# Reading a Binder Interface, One Mutation at a Time

The target was an OmpR/PhoB-type domain-containing protein from Oxalobacteraceae. Domains of this family typically bind DNA in bacterial response regulators. The sequence used here may be only one domain of the protein.

Target sequence: MINLLFLRGTTVSDEDLLRAFHNAGYEVTEVKSAANCSQYVLDGDADMQQDPRLHQVHALLSSLVGAHWRLSMRSHTLTGPNSRSVHLTSLEFSFLKLLATIESGEALSRKAIVQAFGEDYLSYDQNRLDTMVKRLRRKVQQDAGLALPLHTVRVKGFAFDDVLVIEQ

The binder was a minibinder of 72 residues.

Starting binder sequence: MKKRRIIAYIIDLDTLRYAIVTILLEEDGRLRVRQEGDLDVDVVATYKDGILRVIYDPPSGNSLIVVEVEDL

Computed backbone of the complex, before any changes:
């Protein structure tokens, strides 16, 4: 029987999906955070706790789940894969939230970004957007010690090259 | 309807090979599936009558799956 840890990240009910996992025959356990997923491995049954491979599984799981960039809706922070966090301005948050709603590497248009800011695209000074992005890259490098995986896609806009997960 | 993203991290506990499976449910009900990693997992995903169903079938029953779901 395959163990499936279901990470509940929002207030939205996922009861249909959870029922489908149960009906498929998984041993489903609900967990509240990414940290609880890694702790689940450490808190396993007594036979698992004596397995010399437990540390390898824990390290791999922590690396996989923690490898993502995470955007907190509650605190307006961006957390990198090194667990360091950066506080965001309202515009930086809106920009990153929009990037989190599309596939990694997919270009988000400048028009969509300006509209998300509540501004008119035709009259908006694009230098303001470019300055915000430059400052955001610098802040992430200074405060988290990481390069923000954001690049300009010529003609199209901006793309976030890693997975960006929205969390509460 | 809301876009949804389902990310599964699947580890084969015998080999420590892994897969990351991303399923995107579009606003019009279409599903897009992407898989990364060195573990090849068979994935069946359907969206019918407003209900999303997903089955992850790794090559070994000695596997661990972690799933996170986002409403986008």
């Amino acid at each position: 029987m395959i163990n499936l840890l279901f990470l509940r990240g929002t207030t939205v009910s996922d009861e249909d999906l959870l029922r489908a996992f149960h009906n498929a025959g998984y041993e489903v356990t609900e967990v509240k955070s990414a940290a609880n997923c890694s702790q689940y491995v450490l808190d396993g049954d007594a036979d698992m706790q004596q397995d010399p491979r437990l540390h390898q599984v824990h390290a791999l799981l922590s690396s996989l789940v923690g490898a993502h960039w995470r955007l907190s809706m509650r605190s307006h922070t961006l957390t990198g894969p090194n667990s360091r966090s950066v506080h965001l301005t309202s515009l930086e948050f809106s920009f990153l939230k929009l990037l989190a709603t599309i596939e990694s590497g997919e270009a988000l248009s400048r028009k969509a970004i300006v509209q998300a800011f509540g501004e008119d695209y035709l009259s908006y000074d694009q230098n303001r957007l470019d300055t915000m992005v430059k400052r955001l890259r610098r802040k992430v490098q200074q405060d988290a010690g990481l390069a923000l995986p954001l690049h300009t896609v010529r003609v199209k806009g901006f793309a976030f090259d890693d997975v960006l997960v929205i969390e509460q | 309807m809301k876009k949804r993203r389902i990310i599964a991290y699947i580890i084969d506990l015998d080999t420590l090979r892994y897969a990351i499976v991303t399923i995107l449910l579009e606003e019009d009900g279409r599903l897009r599936v992407r898989q990364e990693g060195d573990l090849d997992v068979d994935v069946v995903a359907t969206y019918k009558d407003g209900i999303l169903r997903v089955i992850y079938d790794p090559p070994s029953g000695n596997s661990l799956i972690v799933v996170e779901v986002e409403d986008l």

The target site combined an edge strand running from Asn3 to Leu7, a helix around Asp16 to Ala24, a second helix from Arg53 to Leu64, and loops near Glu103 and Asp162. Much of it was greasy, with leucines, Phe21 and Val165 exposed, but acidic residues such as Asp14, Asp16 and Glu103 dotted its rim. The binder laid its strand 6 along the target's edge strand, while its strand 1 crossed the second helix.

Both the structures and the outcomes below were computed, not measured in a laboratory. Each design carried one mutation and was compared with the template, the best design up to that point.

## 1. Ile65 to Val

Ile65 sat in strand 6 of the binder. Its backbone paired with the target's Asn3 and Leu5, and its side chain rested on Ile2, Leu4 and Tyr26. The mutation trimmed that side chain slightly. The design was expected to bind about as well as the template, which stayed unchanged. Val65 kept the backbone pairing and Leu4 but lost Ile2 and Tyr26. Probably the retained pairing and greasy character were enough.

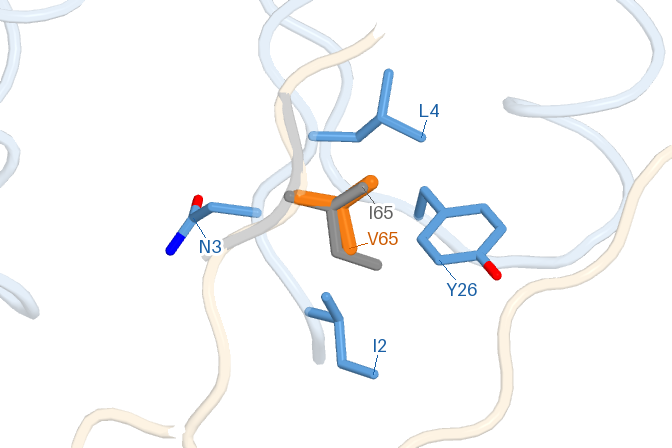
Ile65 to Val beside target residues Ile2, Asn3, Leu4 and Tyr26, with the old side chain gray, the new one orange and the target blue. Here and below, any dashes link polar atoms that lie close in one sampled model; a bond that most other predictions lack is treated as absent in the text.

## 2. Ile11 to Val

Ile11, in strand 1, nestled against Leu60, Leu61 and Leu64 on the target's second helix. Shortening it to Val was expected to leave binding much the same, so the template stood. Val11 still met Leu60, though not the other two leucines, and the binder's Ile51 lost its contact with Asp16. A smaller side chain that was still nonpolar seemed tolerable here.

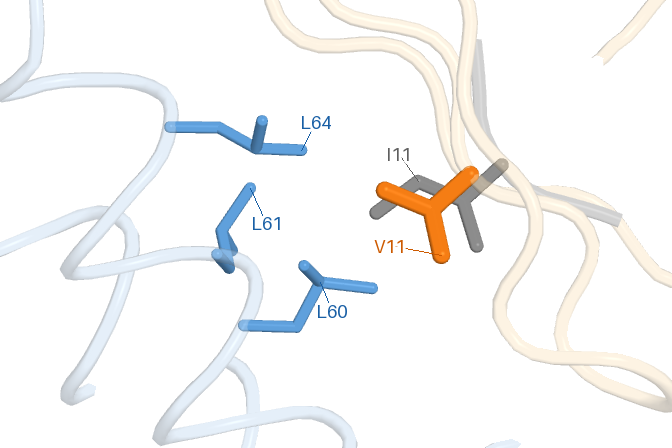
Ile11 to Val beside target residues Leu60, Leu61 and Leu64.

## 3. Tyr56 to Phe

Tyr56 lay in a loop, with its ring against the target's Phe21 and its backbone hydrogen-bonded to Tyr26. The mutation removed only the hydroxyl group. No real change in binding was predicted, and the template was kept. Phe56 preserved both contacts, which suggests that the ring mattered more than the hydroxyl.

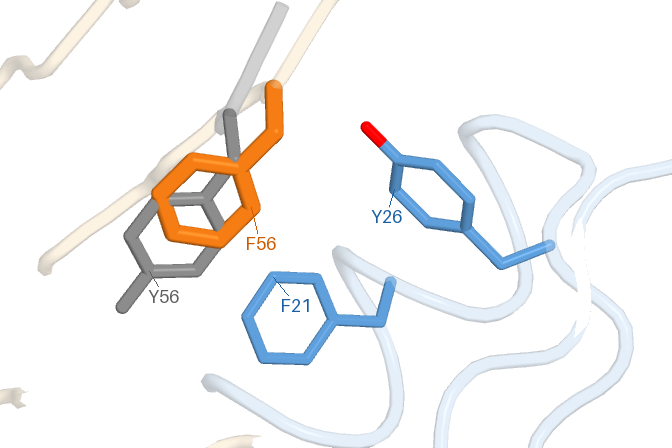
Tyr56 to Phe beside target residues Phe21 and Tyr26.

## 4. Val67 to Leu

Val67, in the middle of strand 6, touched Leu4, Phe6 and Phe21 while its backbone paired with Leu5 and Leu7. Leu offered a larger side chain of the same nonpolar kind. This design was expected to be a weaker binder, and the template remained. Leu67 kept every one of those contacts, but Ile51 lost Asp16 and Arg53 lost Ala20. The extra bulk may have disturbed the neighboring strand, though the contacts don't prove it.

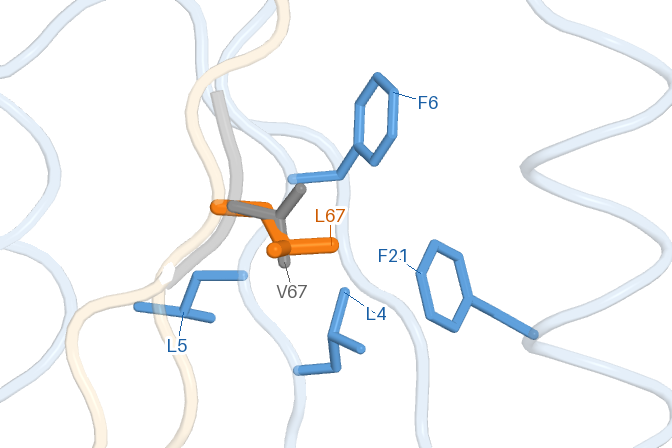
Val67 to Leu beside target residues Leu4, Leu5, Phe6 and Phe21.

## 5. Ile11 to Asp

This mutation returned to Ile11 and its three leucines, replacing a greasy side chain with a negatively charged one. The design was expected to be a much weaker binder, so Ile11 stayed. The prediction no longer placed the binder reliably on the target, so no new contacts can be described. The likely reason is that a charge is costly to bury among leucines.

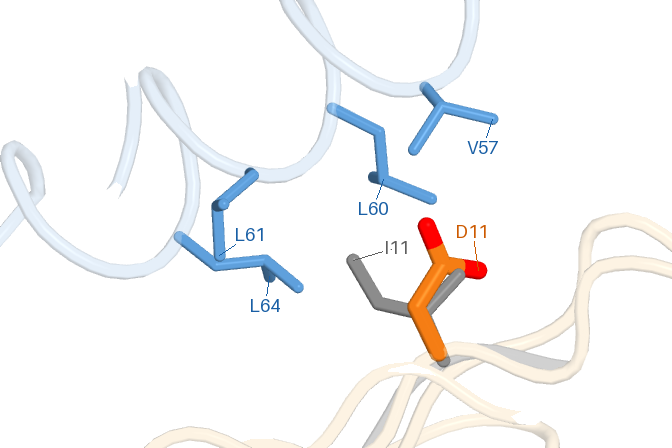
Ile11 to Asp, with the variant laid onto the earlier design's pose, beside target residues Val57, Leu60, Leu61 and Leu64.

## 6. Glu70 to Tyr

Glu70, near the end of strand 6, leaned on the target's Val165, and its side chain hydrogen-bonded to the backbone of Ile166. Tyr brought an aromatic ring in place of the charge. The design was expected to be a stronger binder, and Tyr70 joined the template. It still met Val165 but now hydrogen-bonded to His68 of the target rather than to Ile166. Elsewhere, Arg5 gained a bond to the backbone of Ile102, while the binder's Glu68 lost its salt bridge with the target's Arg70. An aromatic side chain probably suited this mixed patch of Val165 and His68.

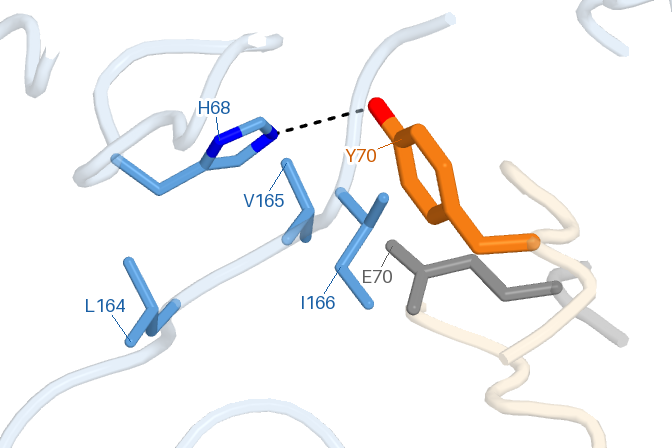
Glu70 to Tyr beside target residues His68, Leu164, Val165 and Ile166.

## 7. Leu52 to Met

Leu52, in strand 5, packed against Leu17 on the target's first helix. Met is also nonpolar, but more flexible. The prediction again favored the mutation: the design was expected to be a stronger binder, and Met52 was carried forward. Met52 itself still touched only Leu17. The new contacts arose elsewhere, with Arg4 forming a salt bridge to Asp16, Ile6 meeting Leu17 and Leu72 meeting Ile166. Why this swap brought them about is unclear.

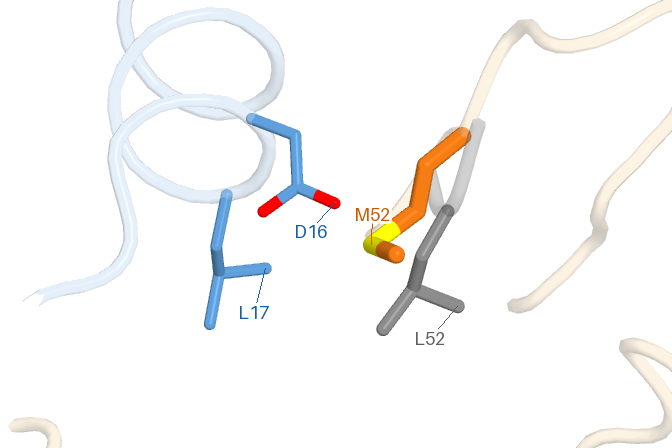
Leu52 to Met beside target residues Asp16 and Leu17.

## 8. Tyr9 to Lys

In strand 1, Tyr9 packed on the target's Leu64 and Val65, and its side chain hydrogen-bonded to the backbone of Gly66. Lys exchanged the ring for a flexible, positively charged chain. A much weaker binder was expected, and Tyr9 was retained. Lys9 did find hydrogen bonds, to His68 and the backbone of Leu64, but lost Val65. Arg4 also lost its salt bridge with Asp16, and Tyr70 its bond to His68. New polar contacts probably could not replace the ring's nonpolar surface.

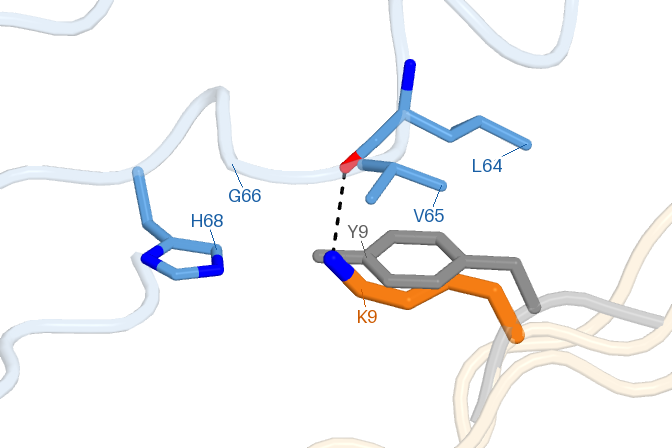
Tyr9 to Lys beside target residues Leu64, Val65, Gly66 and His68.

## 9. Glu68 to Asn

The binder's Glu68, in strand 6, rested on Leu7 and hydrogen-bonded to the target's His68. Asn was shorter and uncharged. It was expected to make a weaker binder, so the template did not change. Asn68 still met Leu7 but no longer bonded to His68, perhaps because it was too short. Contacts from Pro58, Leu64 and Leu72 of the binder disappeared as well.

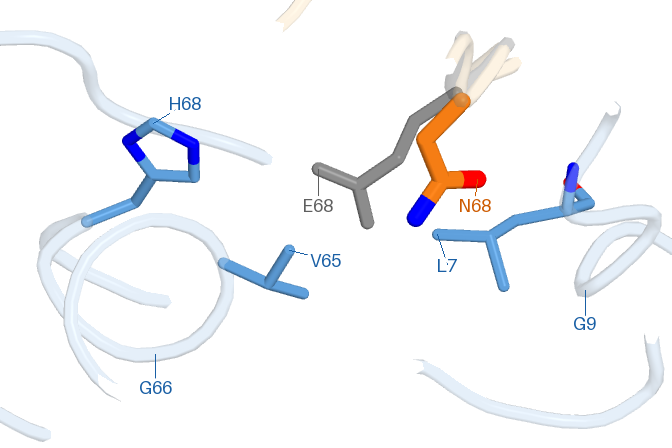
Glu68 to Asn beside target residues Leu7, Gly9, Val65, Gly66 and His68.

## 10. Ile65 to Tyr

Ile65 still paired with Asn3 and Leu5 and covered Ile2, Leu4 and Tyr26. This time the mutation made the side chain much larger. The design was expected to be a weaker binder, and Ile65 stayed. Tyr65 held on to all of those contacts, yet Val54 and Tyr56 both lost Phe21, and Tyr56 lost its backbone bond to Tyr26. The added bulk may have unsettled these neighbors.

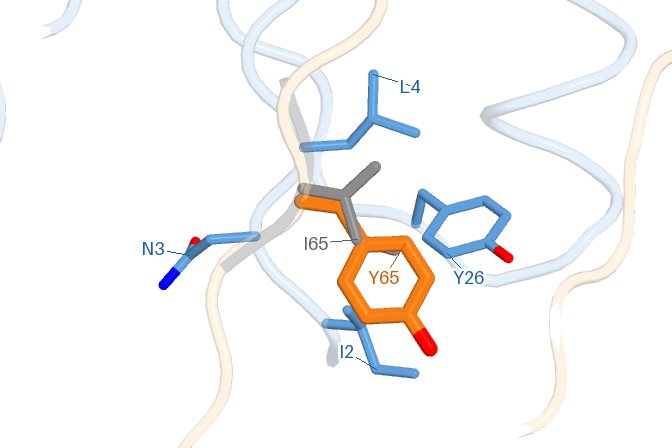
Ile65 to Tyr beside target residues Ile2, Asn3, Leu4 and Tyr26.

## 11. Tyr56 to Val

Tyr56 was still packed against Phe21, with its backbone bonded to Tyr26. Val removed the ring altogether. Binding was expected to be weaker, and the template was left alone. Val56 kept the backbone bond but lost Phe21, while Arg4 lost Asp16 and Met52 lost Leu17. Since Phe had been tolerated at this position, the missing aromatic ring is a plausible cause.

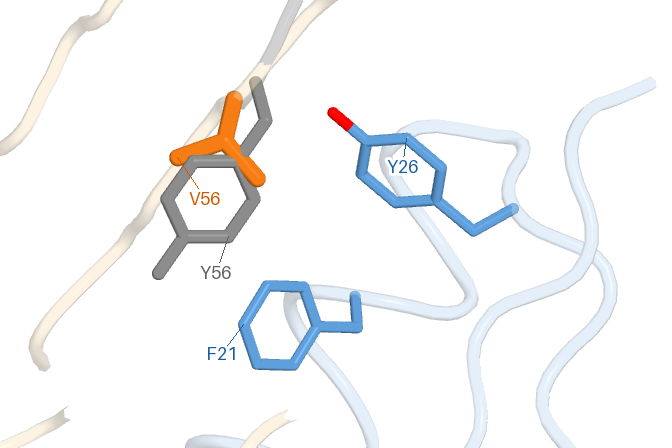
Tyr56 to Val beside target residues Phe21 and Tyr26.

## 12. Tyr18 to Glu

Tyr18, in strand 2, lay against Leu60 and Leu64 of the target. Glu put a negative charge there. Even so, the design was expected to be roughly equal to the template, which was kept. Glu18 still touched both leucines. Other contacts shifted in both directions: Thr22 gained Val163, while Tyr9 lost its bond to Gly66. The contacts do not explain why the charge was tolerated.

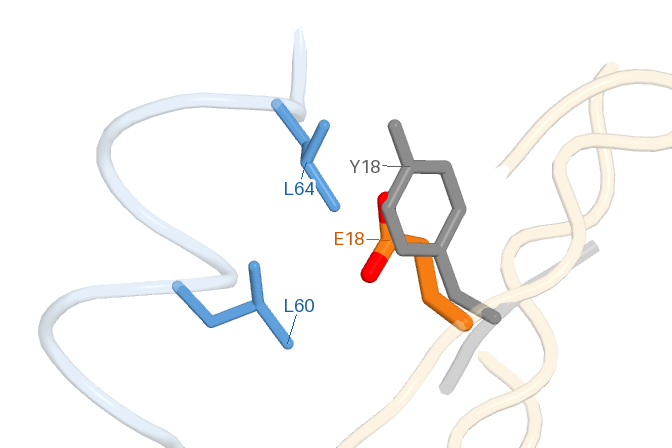
Tyr18 to Glu beside target residues Leu60 and Leu64.

## 13. Tyr70 to Gln

Tyr70, carried in the template, packed on His68 and Val165 and hydrogen-bonded to His68. Gln kept some polarity but had no ring. The design was expected to be a weaker binder, so Tyr70 remained. Gln70 met Val165 and bonded through its side chain to the backbone of Ile166, much as the original Glu had, but left His68. Tyr9 took up His68 instead, giving up Gly66. Loss of the aromatic surface probably counted against Gln.

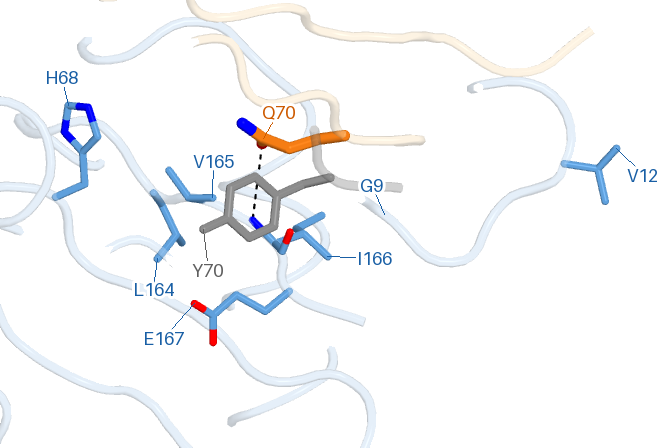
Tyr70 to Gln beside target residues Gly9, Val12, His68, Leu164, Val165, Ile166 and Glu167.

## 14. Tyr9 to Leu

Tyr9 again packed on Leu64 and Val65 and bonded to the backbone of Gly66. Leu was nonpolar, with neither ring nor hydroxyl. It, too, was expected to give a weaker binder, and Tyr9 was retained. Leu9 touched only Leu64, and Arg4 lost its salt bridge with Asp16. Greasiness alone seemingly could not stand in for a side chain that was both aromatic and polar.

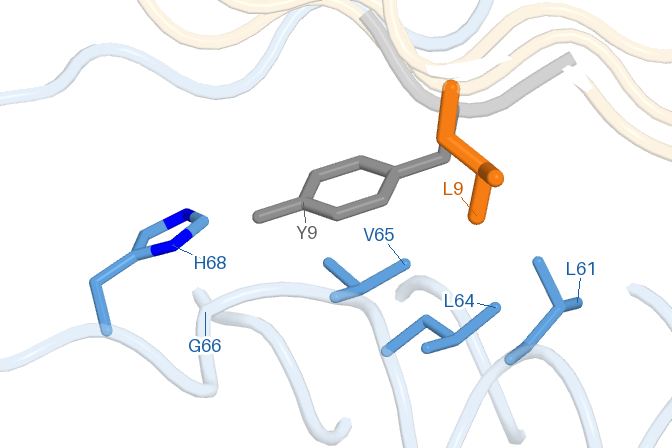
Tyr9 to Leu beside target residues Leu61, Leu64, Val65, Gly66 and His68.

## 15. Val54 to Phe

Val54, in strand 5, reached Leu17 and Phe21 on the target's first helix. Phe introduced a large aromatic ring. The design was expected to be a stronger binder, and Phe54 entered the template. It packed on Phe21, and its backbone bonded to Tyr26, two contacts that Tyr56 gave up. Ile7 also gained His68 and Val163. Pairing one aromatic side chain with another likely helped.

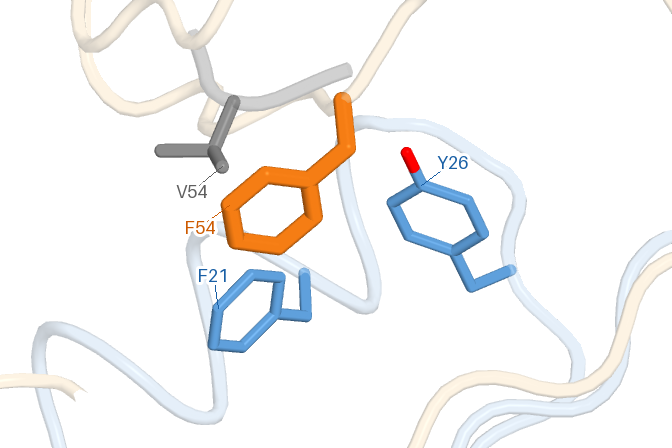
Val54 to Phe, with the old binder laid onto the new pose, beside target residues Phe21 and Tyr26.

## 16. Ser60 to Tyr

Ser60 sat in a loop at the edge, only grazing the target's Ile2. Tyr gave it a far longer reach. Binding was nevertheless expected to be about the same, and Ser60 stayed. Tyr60 also did no more than graze Ile2, so the larger side chain apparently found nothing new to hold.

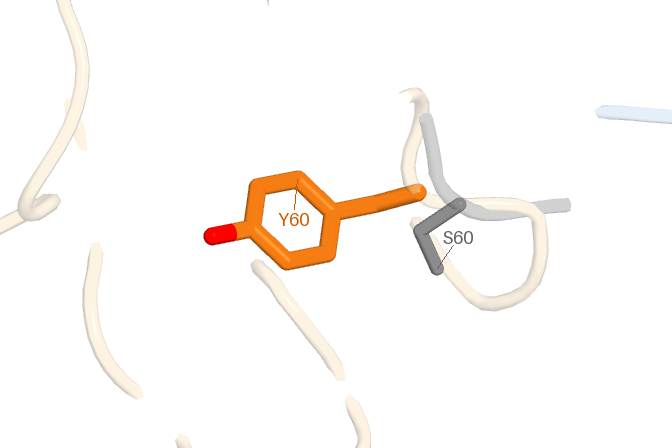
Ser60 to Tyr, where no target residue is close enough to be drawn.

## 17. Ile65 to Val

The first mutation came up once more, now in a template carrying Met52, Phe54 and Tyr70. Ile65 had the same partners as before: Asn3 and Leu5 through its backbone, and Ile2, Leu4 and Tyr26 through its side chain. The predicted binding was again essentially unchanged, and Ile65 was kept. Val65 held the pairing and Leu4, which presumably sufficed here too.

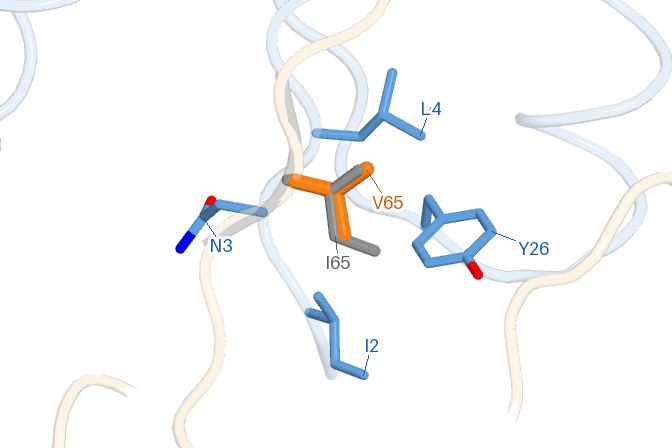
Ile65 to Val in the later template, beside target residues Ile2, Asn3, Leu4 and Tyr26.

## The final design

The best design overall was the template carrying Met52, Phe54 and Tyr70. It was expected to be a much stronger binder than the starting design, though whether it binds in reality is unknown.

Final binder sequence: MKKRRIIAYIIDLDTLRYAIVTILLEEDGRLRVRQEGDLDVDVVATYKDGIMRFIYDPPSGNSLIVVEVYDL

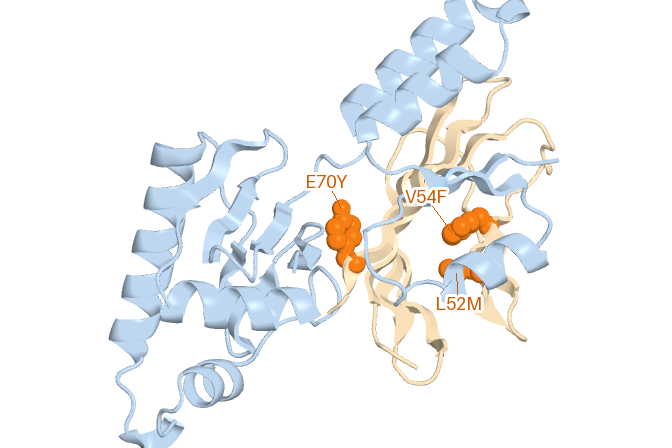
The whole final complex, with the target pale blue, the binder pale orange and the side chains that differ from the start shown as orange spheres.

## What this target wants from a binder

The predictions favored a strand running along the target's Asn3 to Leu7 edge, with modest nonpolar side chains facing it. At position 65, Ile and Val served equally well and Tyr did worse; at 67, Val was preferred to Leu. Against the leucines of the second helix, position 11 accepted Ile or Val but not Asp. A charge was not ruled out everywhere nearby, since Glu was tolerated at 18.

Aromatic side chains suited three places. Tyr9 outdid both Lys and Leu, and Tyr70 outdid both Glu and Gln beside His68 and Val165. Near Phe21, Phe54 was favored over Val. Position 56 preferred a ring to Val, but that was tested before Phe54 took over its contacts, so the preference may since have faded.

Glu68 was favored over Asn, perhaps for its bond to His68. Met52 was preferred to Leu, for reasons that remain unclear. Arg4 and Arg32 faced the acidic Asp16 and Glu103, a sensible match of charges, though neither arginine was itself varied. Glu36 and Asp71 sat near the target's Asp162 and Asp14, where like charges might repel; those positions were not tested either. At the edge, position 60 offered little to gain from a larger side chain.